User: The target is a transcriptional regulator from Corynebacterium.

Target sequence: MSRNHTREKFRKVRIDPGVIDQACTNLGLGDDKLGAKLRRSQTTIRQWRKGDTVPTASDLVRLQFLTGRPYSTMLICEDGGDDTDQVA

Starting minibinder: SSPKEKMLNVLVLVVAREVIKGRSYGKIERVARRQLAEMERLSGEFDFDEDDVKYVVRNAKKEIKRKLA

The predicted pose of the binder on its target:
Amino acid sequence: MSRNHTREKFRKVRIDPGVIDQACTNLGLGDDKLGAKLRRSQTTIRQWRKGDTVPTASDLVRLQFLTGRPYSTMLICEDGGDDTDQVA
Amino acid sequence: SSPKEKMLNVLVLVVAREVIKGRSYGKIERVARRQLAEMERLSGEFDFDEDDVKYVVRNAKKEIKRKLA
């Protein structure tokens, strides 16, 4: 990590897939039924889990409500933040 | 990264995706402002300013260019 790093660079983020696991567990649903509840396809839910896409603001709010997790714990930085080790 | 920075980086990706999907390449700032305001309103948690808008716009432009390359 550069010692003269500034907030100039974008840091790729993804949802913590454990958020989706917890939402599924709390509702007793699989990804297809969770997707239906959120008006999202099962493919979209799988993409979130993989880090291929990120949920929207409204999706994150709904997932926060379903899980009770603080927003900061729902997100993983992939290249230099607090959570970079999770990628390796 | 701070909680605010993580959320801003989500919103960069969301804005880039929305602009591409809607083919609204001339409206990136409008899309960014809407997304930041919506996150503030829906979550009740974040307080975004003009520097945050600039950050999201700048990085969404880069992300769009990368995805279309």
């Amino acid at each position: 990590m550069s010692r003269n790093h500034t907030r100039e660079k974008f840091r790729k983020v993804r949802i913590d897939p454990g958020v989706i696991d917890q939402a599924c567990t709390n509702l007793g649903l699989g990804d297809d039924k969770l997707g239906a509840k959120l008006r999202r396809s099962q493919t979209t839910i799988r993409q979130w889990r993989k880090g291929d896409t990120v949920p929207t603001a409204s999706d994150l709010v709904r997932l926060q409500f379903l899980t009770g997790r603080p927003y900061s714990t729902m997100l993983i930085c992939e290249d230099g933040g607090d959570d970079t080790d999770q990628v390796a | 990264s701070s909680p605010k920075e993580k959320m801003l980086n989500v919103l960069v990706l969301v804005v880039a995706r929305e602009v591409i999907k809607g083919r609204s390449y001339g409206k990136i700032e409008r899309v960014a402002r809407r997304q930041l305001a919506e996150m503030e309103r829906l979550s009740g948690e974040f307080d975004f300013d003009e520097d945050d808008v600039k950050y999201v716009v700048r990085n969404a432009k880069k992300e769009i260019k990368r995805k279309l390359a």

Reply: Every structure and binding outcome here comes from prediction, not measurement.

User: What do P3L and K6R do? In binder helix 1, Pro3 rests on target Ser72, while Lys6 hydrogen-bonds to the target backbone at Ser72 and Leu75 and lies against Leu75 and Cys77.

Reply: Predicted binding is about the same, so the starting design remains the parent. Arg6 repeats the lysine's contacts, as a similarly long, positive side chain might. Leu3 reaches target Tyr71, but binder Met7 and Phe46 lose that ring, perhaps cancelling the gain.

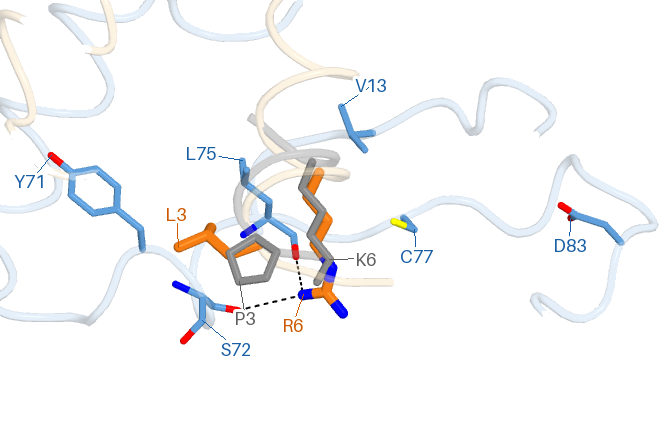
K6R and P3L near target Tyr71, Ser72 and Leu75, with old side chains gray, new ones orange and target residues blue. Only one of the repeated predictions is pictured each time, with dashes for its possible hydrogen bonds; the text goes by what most predictions agree on, which may be fewer bonds.

User: What about E5M, M39R and Y55M? Binder Glu5 forms a salt bridge with target Arg7, which binder Tyr55 also touches. Met39, in helix 2, meets target Ala57 and Tyr71.

Reply: Predicted affinity is far lower, and the parent stays. The variant cannot be placed reliably. Losing the salt bridge or putting a charge against a largely nonpolar patch could be responsible.

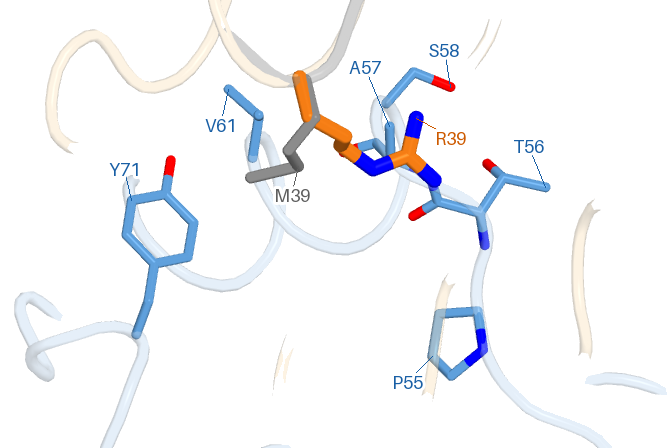
M39R, overlaid on the parent's pose, near target Ala57 and Tyr71.

User: And E5L with R17M? Besides the Glu5 salt bridge, this involves Arg17 in binder helix 1, which hydrogen-bonds to the backbone of target Val54.

Reply: This variant is predicted to bind much more weakly and is dropped. Its position on the target is uncertain, but neither nonpolar replacement can make the old polar side-chain bonds, a plausible cause.

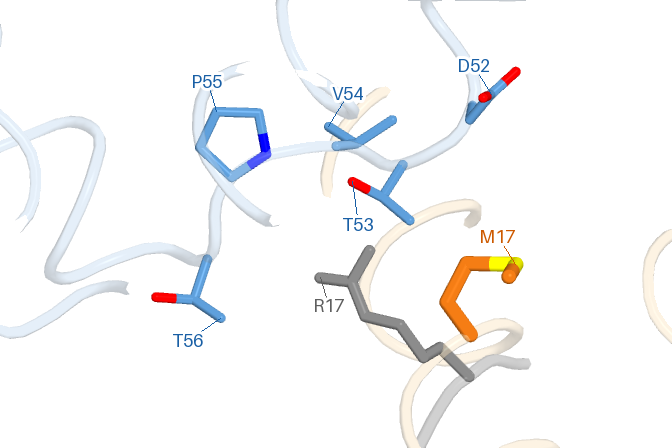
R17M near target Thr53, Val54 and Pro55.

User: How do V14N and Y55F fare? Val14, in binder helix 1, only grazes target Val54, Pro55 and Thr56. Tyr55, in helix 3, leans on target Arg7.

Reply: Predicted binding is stronger, making this the parent. Asn14 hydrogen-bonds to the backbone of target Pro55, and Phe55 lies against target Lys9 and Phe10. An amide suits exposed loop backbone, and a less polar ring suits an aromatic neighbor, so either edit could contribute.

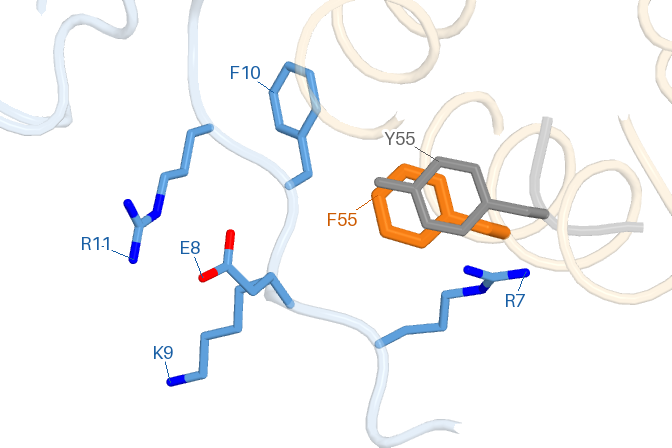
Y55F beside target Arg7, Lys9 and Phe10.

User: What happens with E5Q, K6Q, N9E and R66P? Binder Glu5 and Arg66 sit near like charges, target Glu8 and Lys12 respectively. Lys6 holds target Ser72, Leu75 and Cys77. Asn9 touches target Phe10, Arg11 and Val13, bonding to the Arg11 backbone.

Reply: The modelled interaction gets much weaker, so none is kept. Gln6 retains only target Cys77, which Glu9 merely brushes. Gln5 has no lasting partner, and Pro66 skims target Arg7. Lost backbone bonds, and perhaps a proline disturbing helix 3, probably outweigh any relief of repulsion.

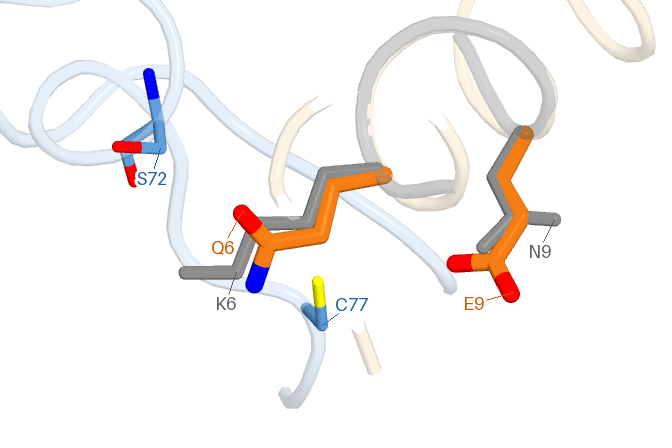
K6Q and N9E near target Ser72 and Cys77, with the parent overlaid on the variant's pose.

User: What of E5Q, V10H and F46L? Binder Glu5 is near target Glu8, Val10 nestles among target Val13, Val54, Leu60 and Leu75, and the binder's loop residue Phe46 touches target Tyr71.

Reply: Predicted affinity is lower; the parent stands. Gln5 contacts target Glu8, and His10 hydrogen-bonds to target Tyr71 and the Pro55 backbone. However, Leu46 disengages, and binder Pro3, Met7 and Met39 lose contacts. Histidine may be too large and polar for this hydrophobic spot.

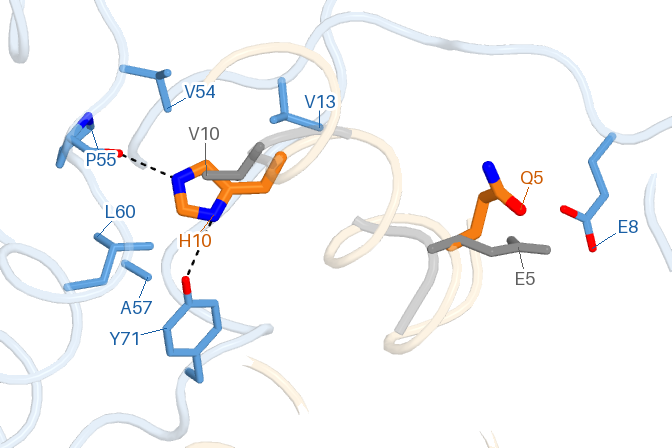
V10H and E5Q with target Glu8, Val54, Leu60 and Tyr71.

User: Consider V12A, N14I, S43A and D52P. Binder Val12 touches target Phe10, Asn14 bonds to target Pro55, and Ser43 meets target Tyr71. Asp52, in helix 3, has no regular partner.

Reply: Predicted binding is far weaker, and the edits are discarded. No dependable bound arrangement emerges. Isoleucine cannot make the asparagine's hydrogen bond, the alanines offer less surface, and proline may distort the helix; any could matter.

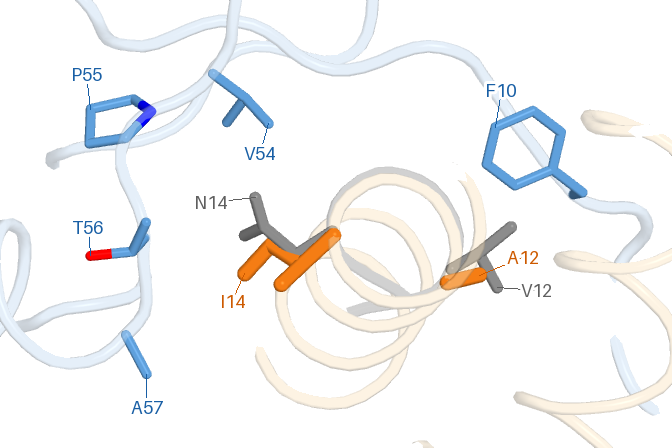
N14I and V12A, overlaid on the parent's pose, near target Phe10 and Pro55.

User: How about L42A, D51A and E63Q? Leu42, in binder helix 2, covers target Ser58 and Val61. In helix 3, Asp51 makes no stable contact and Glu63 brushes target Phe10.

Reply: The variant is predicted to bind more weakly and is set aside. Ala42 keeps only target Val61, while Ala51 and Gln63 remain peripheral. Binder Lys6, Met7 and Val10 also lose contacts, so the leucine's bulk may help seat the binder.

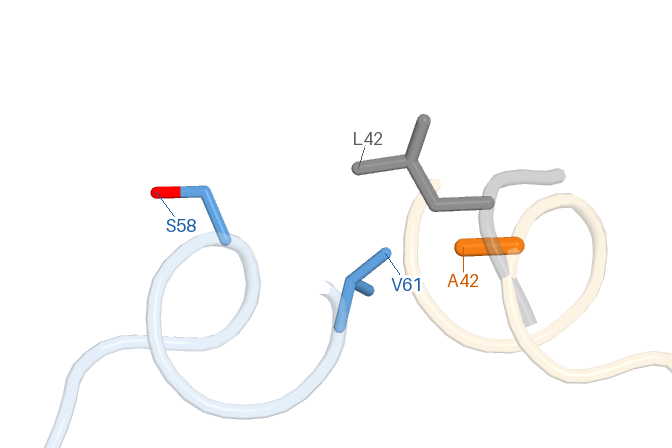
L42A facing target Ser58 and Val61.

User: And P3A, K6L and L36A? Binder Pro3 touches target Ser72, Lys6 bonds to the target backbone at Ser72 and Leu75, and Leu36, in helix 2, does not consistently reach the target.

Reply: Predicted affinity is higher, and all three carry forward. Ala3 touches target Tyr71 and Ser72, Leu6 rests on target Ser72 and Leu75, and Ala36 stays uninvolved. Binder Met7 gains target Leu75, and Leu13 gains target Val13, though some other contacts go. Nonpolar packing may more than repay the lost hydrogen bonds.

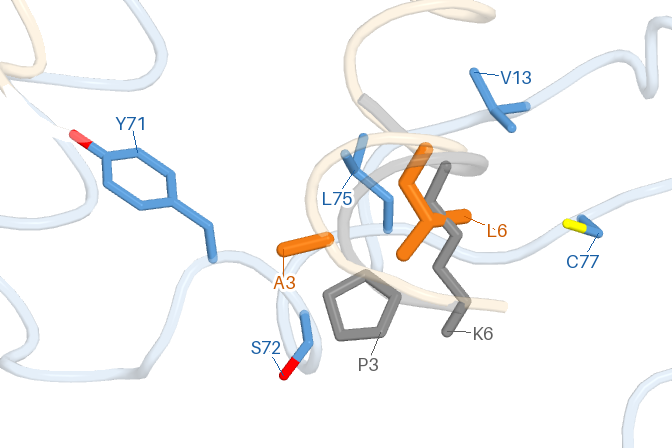
K6L and P3A beside target Tyr71, Ser72 and Leu75.

User: What do A3S and R66D do? Binder Ala3 touches target Tyr71 and Ser72, and Arg66 lies near the positive target Lys12.

Reply: The modelled interaction gets weaker, leaving the parent in place. Ser3 bonds to the backbone of target Ser72 but loses Tyr71, and Asp66 finds no steady partner despite its reversed charge. Both replacements favor helices less, which may be the cost.

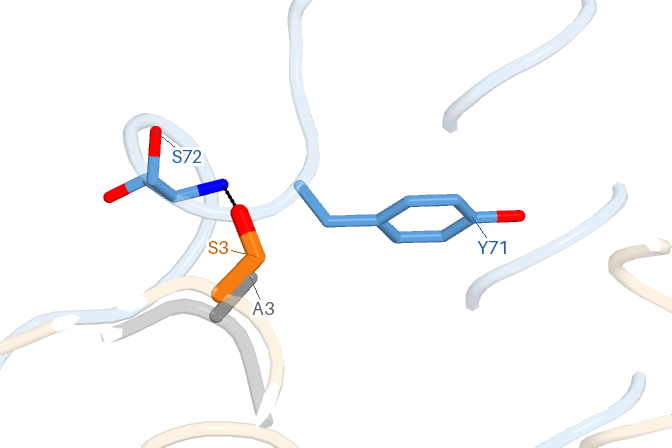
A3S next to target Tyr71 and Ser72.

User: What about M7Y, R30K, V31A and K67R? Met7, in binder helix 1, sits against target Leu60, Tyr71 and Leu75. The others, in helices 2 and 3, lack persistent target contacts.

Reply: This variant is predicted to bind more tightly and becomes the parent. Tyr7 keeps those neighbors and adds a hydrogen bond to the backbone of target Tyr71, although binder Leu6 loses target Ser72. The other edits remain off the interface, so the tyrosine is the likeliest contributor, though it is not isolated.

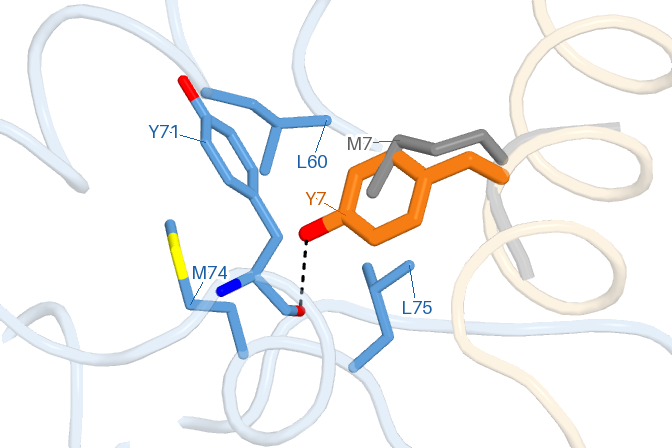
M7Y among target Leu60, Tyr71 and Leu75.

User: How do E5L, Y7N and M39L compare? Binder Glu5 now has no settled partner, Tyr7 occupies the site just described, and Met39 touches target Ala57.

Reply: Predicted affinity is much lower, so the parent is retained. Asn7 hydrogen-bonds to target Tyr71 but no longer reaches Leu60 or Leu75. Leu39 keeps target Ala57, and Leu5 grazes target Lys9. A short polar side chain at position 7 probably leaves the hydrophobic site underfilled.

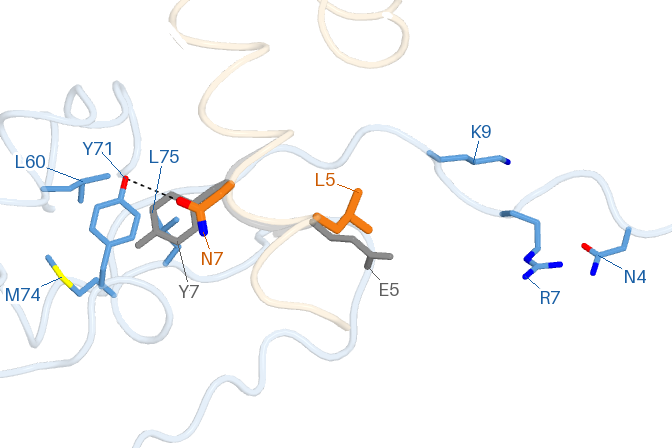
Y7N and E5L with target Lys9, Leu60, Tyr71 and Leu75.

User: And S1V, E5D, N14D and E63N? Binder Ser1 and Glu63 lightly touch target Arg11 and Phe10 respectively, Glu5 is unengaged, and Asn14 bonds to the backbone of target Pro55.

Reply: Predicted binding is weaker, and none carries forward. Asp14 switches to target Thr56 and the Ala57 backbone. Val1 meets target Arg11 and Cys77, Asp5 skims target Arg7, and Asn63 bonds to target Thr84. Charged aspartate cannot donate a hydrogen bond as asparagine can, which may shift the helix: binder Val10 loses target Val54.

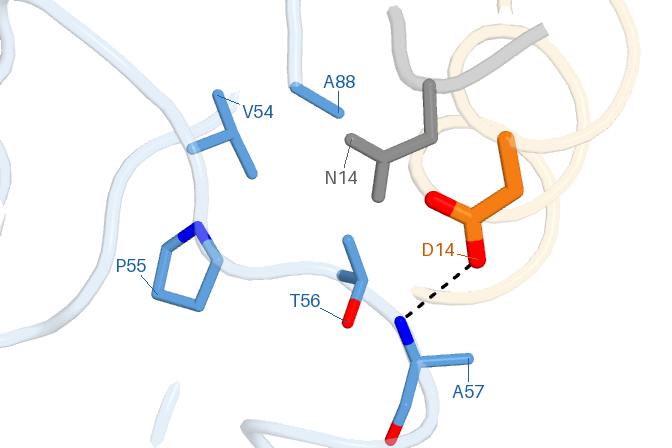
N14D near target Pro55, Thr56 and Ala57.

User: What follows from L13Y, F55W and R58H? Leu13, in binder helix 1, contacts target Phe10, Val13 and Val54. In helix 3, Phe55 lies along target Glu8, Lys9 and Phe10, and Arg58 forms a salt bridge with target Glu8.

Reply: The modelled interaction gets weaker, so the parent stays. Tyr13 adds target Lys12, while Trp55 keeps target Phe10 and trades its other partners for the Arg7 backbone. His58 loses the salt bridge, a plausible cost, though the larger rings may also fit less well.

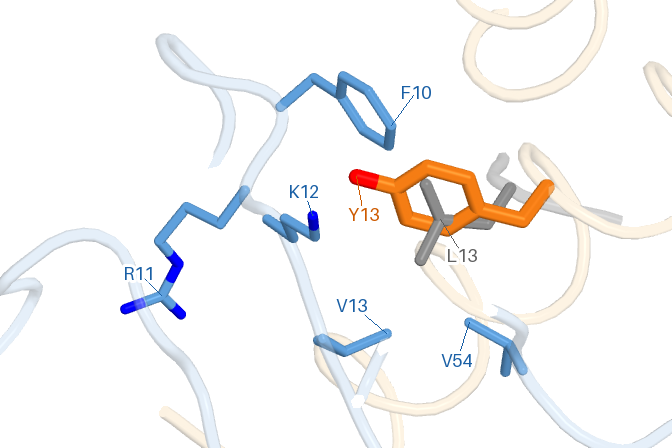
L13Y among target Phe10, Lys12, Val13 and Val54.

User: What about L13I, E45R and F46V? Binder Leu13 has those same neighbors, and the binder's loop residues Glu45 and Phe46 both lean on target Tyr71.

Reply: The variant is predicted to bind far more weakly and is dropped. Ile13 loses target Val13, and both loop positions release target Tyr71. That lost packing probably outweighs a new salt bridge between binder Glu5 and target Arg11.

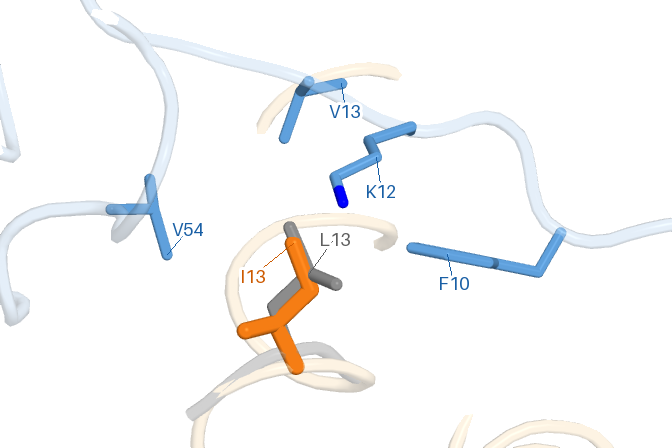
L13I beside target Phe10, Val13 and Val54.

User: How do Y7W, L13M, D49S and D51S fare? Binder Tyr7 and Leu13 occupy their hydrophobic sites, Asp49 sits unengaged in a loop, and Asp51 just reaches target Arg3.

Reply: Predicted affinity is lower, and the parent holds. Trp7 preserves the tyrosine's contacts, including a backbone bond, Met13 keeps the leucine's and adds target Lys12, and neither serine engages. The contacts do not explain this result.

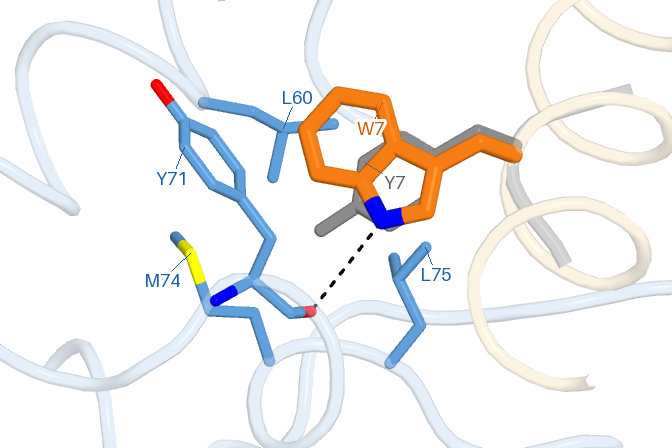
Y7W among target Leu60, Tyr71 and Leu75.

User: And A3P, L6K and Y7M? Binder Ala3 touches target Ser72, Leu6 touches target Leu75, and Tyr7 meets target Leu60, Tyr71 and Leu75, with its backbone bond.

Reply: With these starting residues restored, predicted binding is weaker, so the parent is kept. Pro3 touches target Ser72, Lys6 regains its backbone bonds, and Met7 keeps the packing without the tyrosine's bond. This supports Ala3, Leu6 and Tyr7 as a group, without separating their contributions.

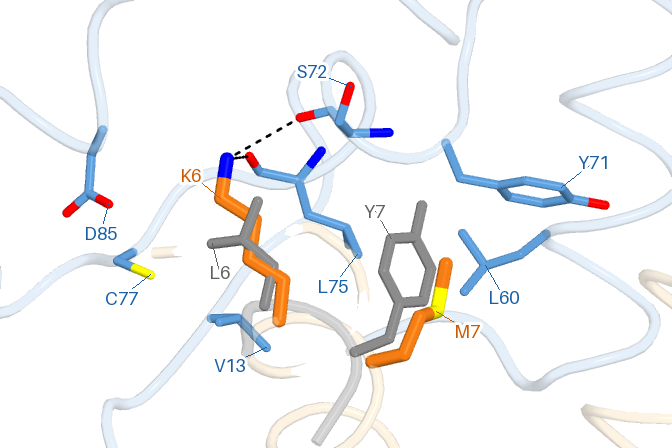
Y7M and L6K near target Leu60, Tyr71, Ser72 and Leu75.

User: Which design is best overall, and what does this target want?

Reply: The best carries P3A, K6L, M7Y, V14N, R30K, V31A, L36A, Y55F and K67R, and its predicted binding is far stronger than the starting design's.

Final sequence: SSAKELYLNVLVLNVAREVIKGRSYGKIEKAARRQAAEMERLSGEFDFDEDDVKFVVRNAKKEIKRRLA

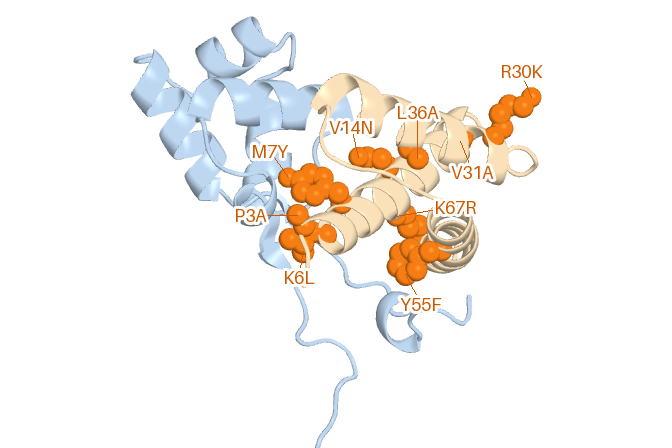
The final complex, with the target pale blue, the binder pale orange and side chains that differ from the start as orange spheres.

The predictions favor a largely hydrophobic face on binder helix 1. Small Ala3 sits by target Ser72, while Leu6, Tyr7 and Val10 together cover target Val54, Leu60, Tyr71 and Leu75. Binder Val12 and Leu13 rest on target Phe10. Neutral polar groups on binder Tyr7, Asn9 and Asn14 bond to the target backbone at Tyr71, Arg11 and Pro55 respectively.

Around that face, they favor binder Met39 and Leu42 against target Ala57 and Ser58, Glu45 and aromatic Phe46 against target Tyr71, Phe55 beside target Phe10, and positive Arg58 opposite target Glu8.

They disfavor a short polar residue at binder position 7, histidine at 10, acids at 9 or 14, replacing Leu13, shrinking 42 or 46, and prolines within helix 3, although each warning comes from combined edits. Extra hydrogen bonds alone do not ensure higher predicted affinity, especially when nonpolar packing is lost.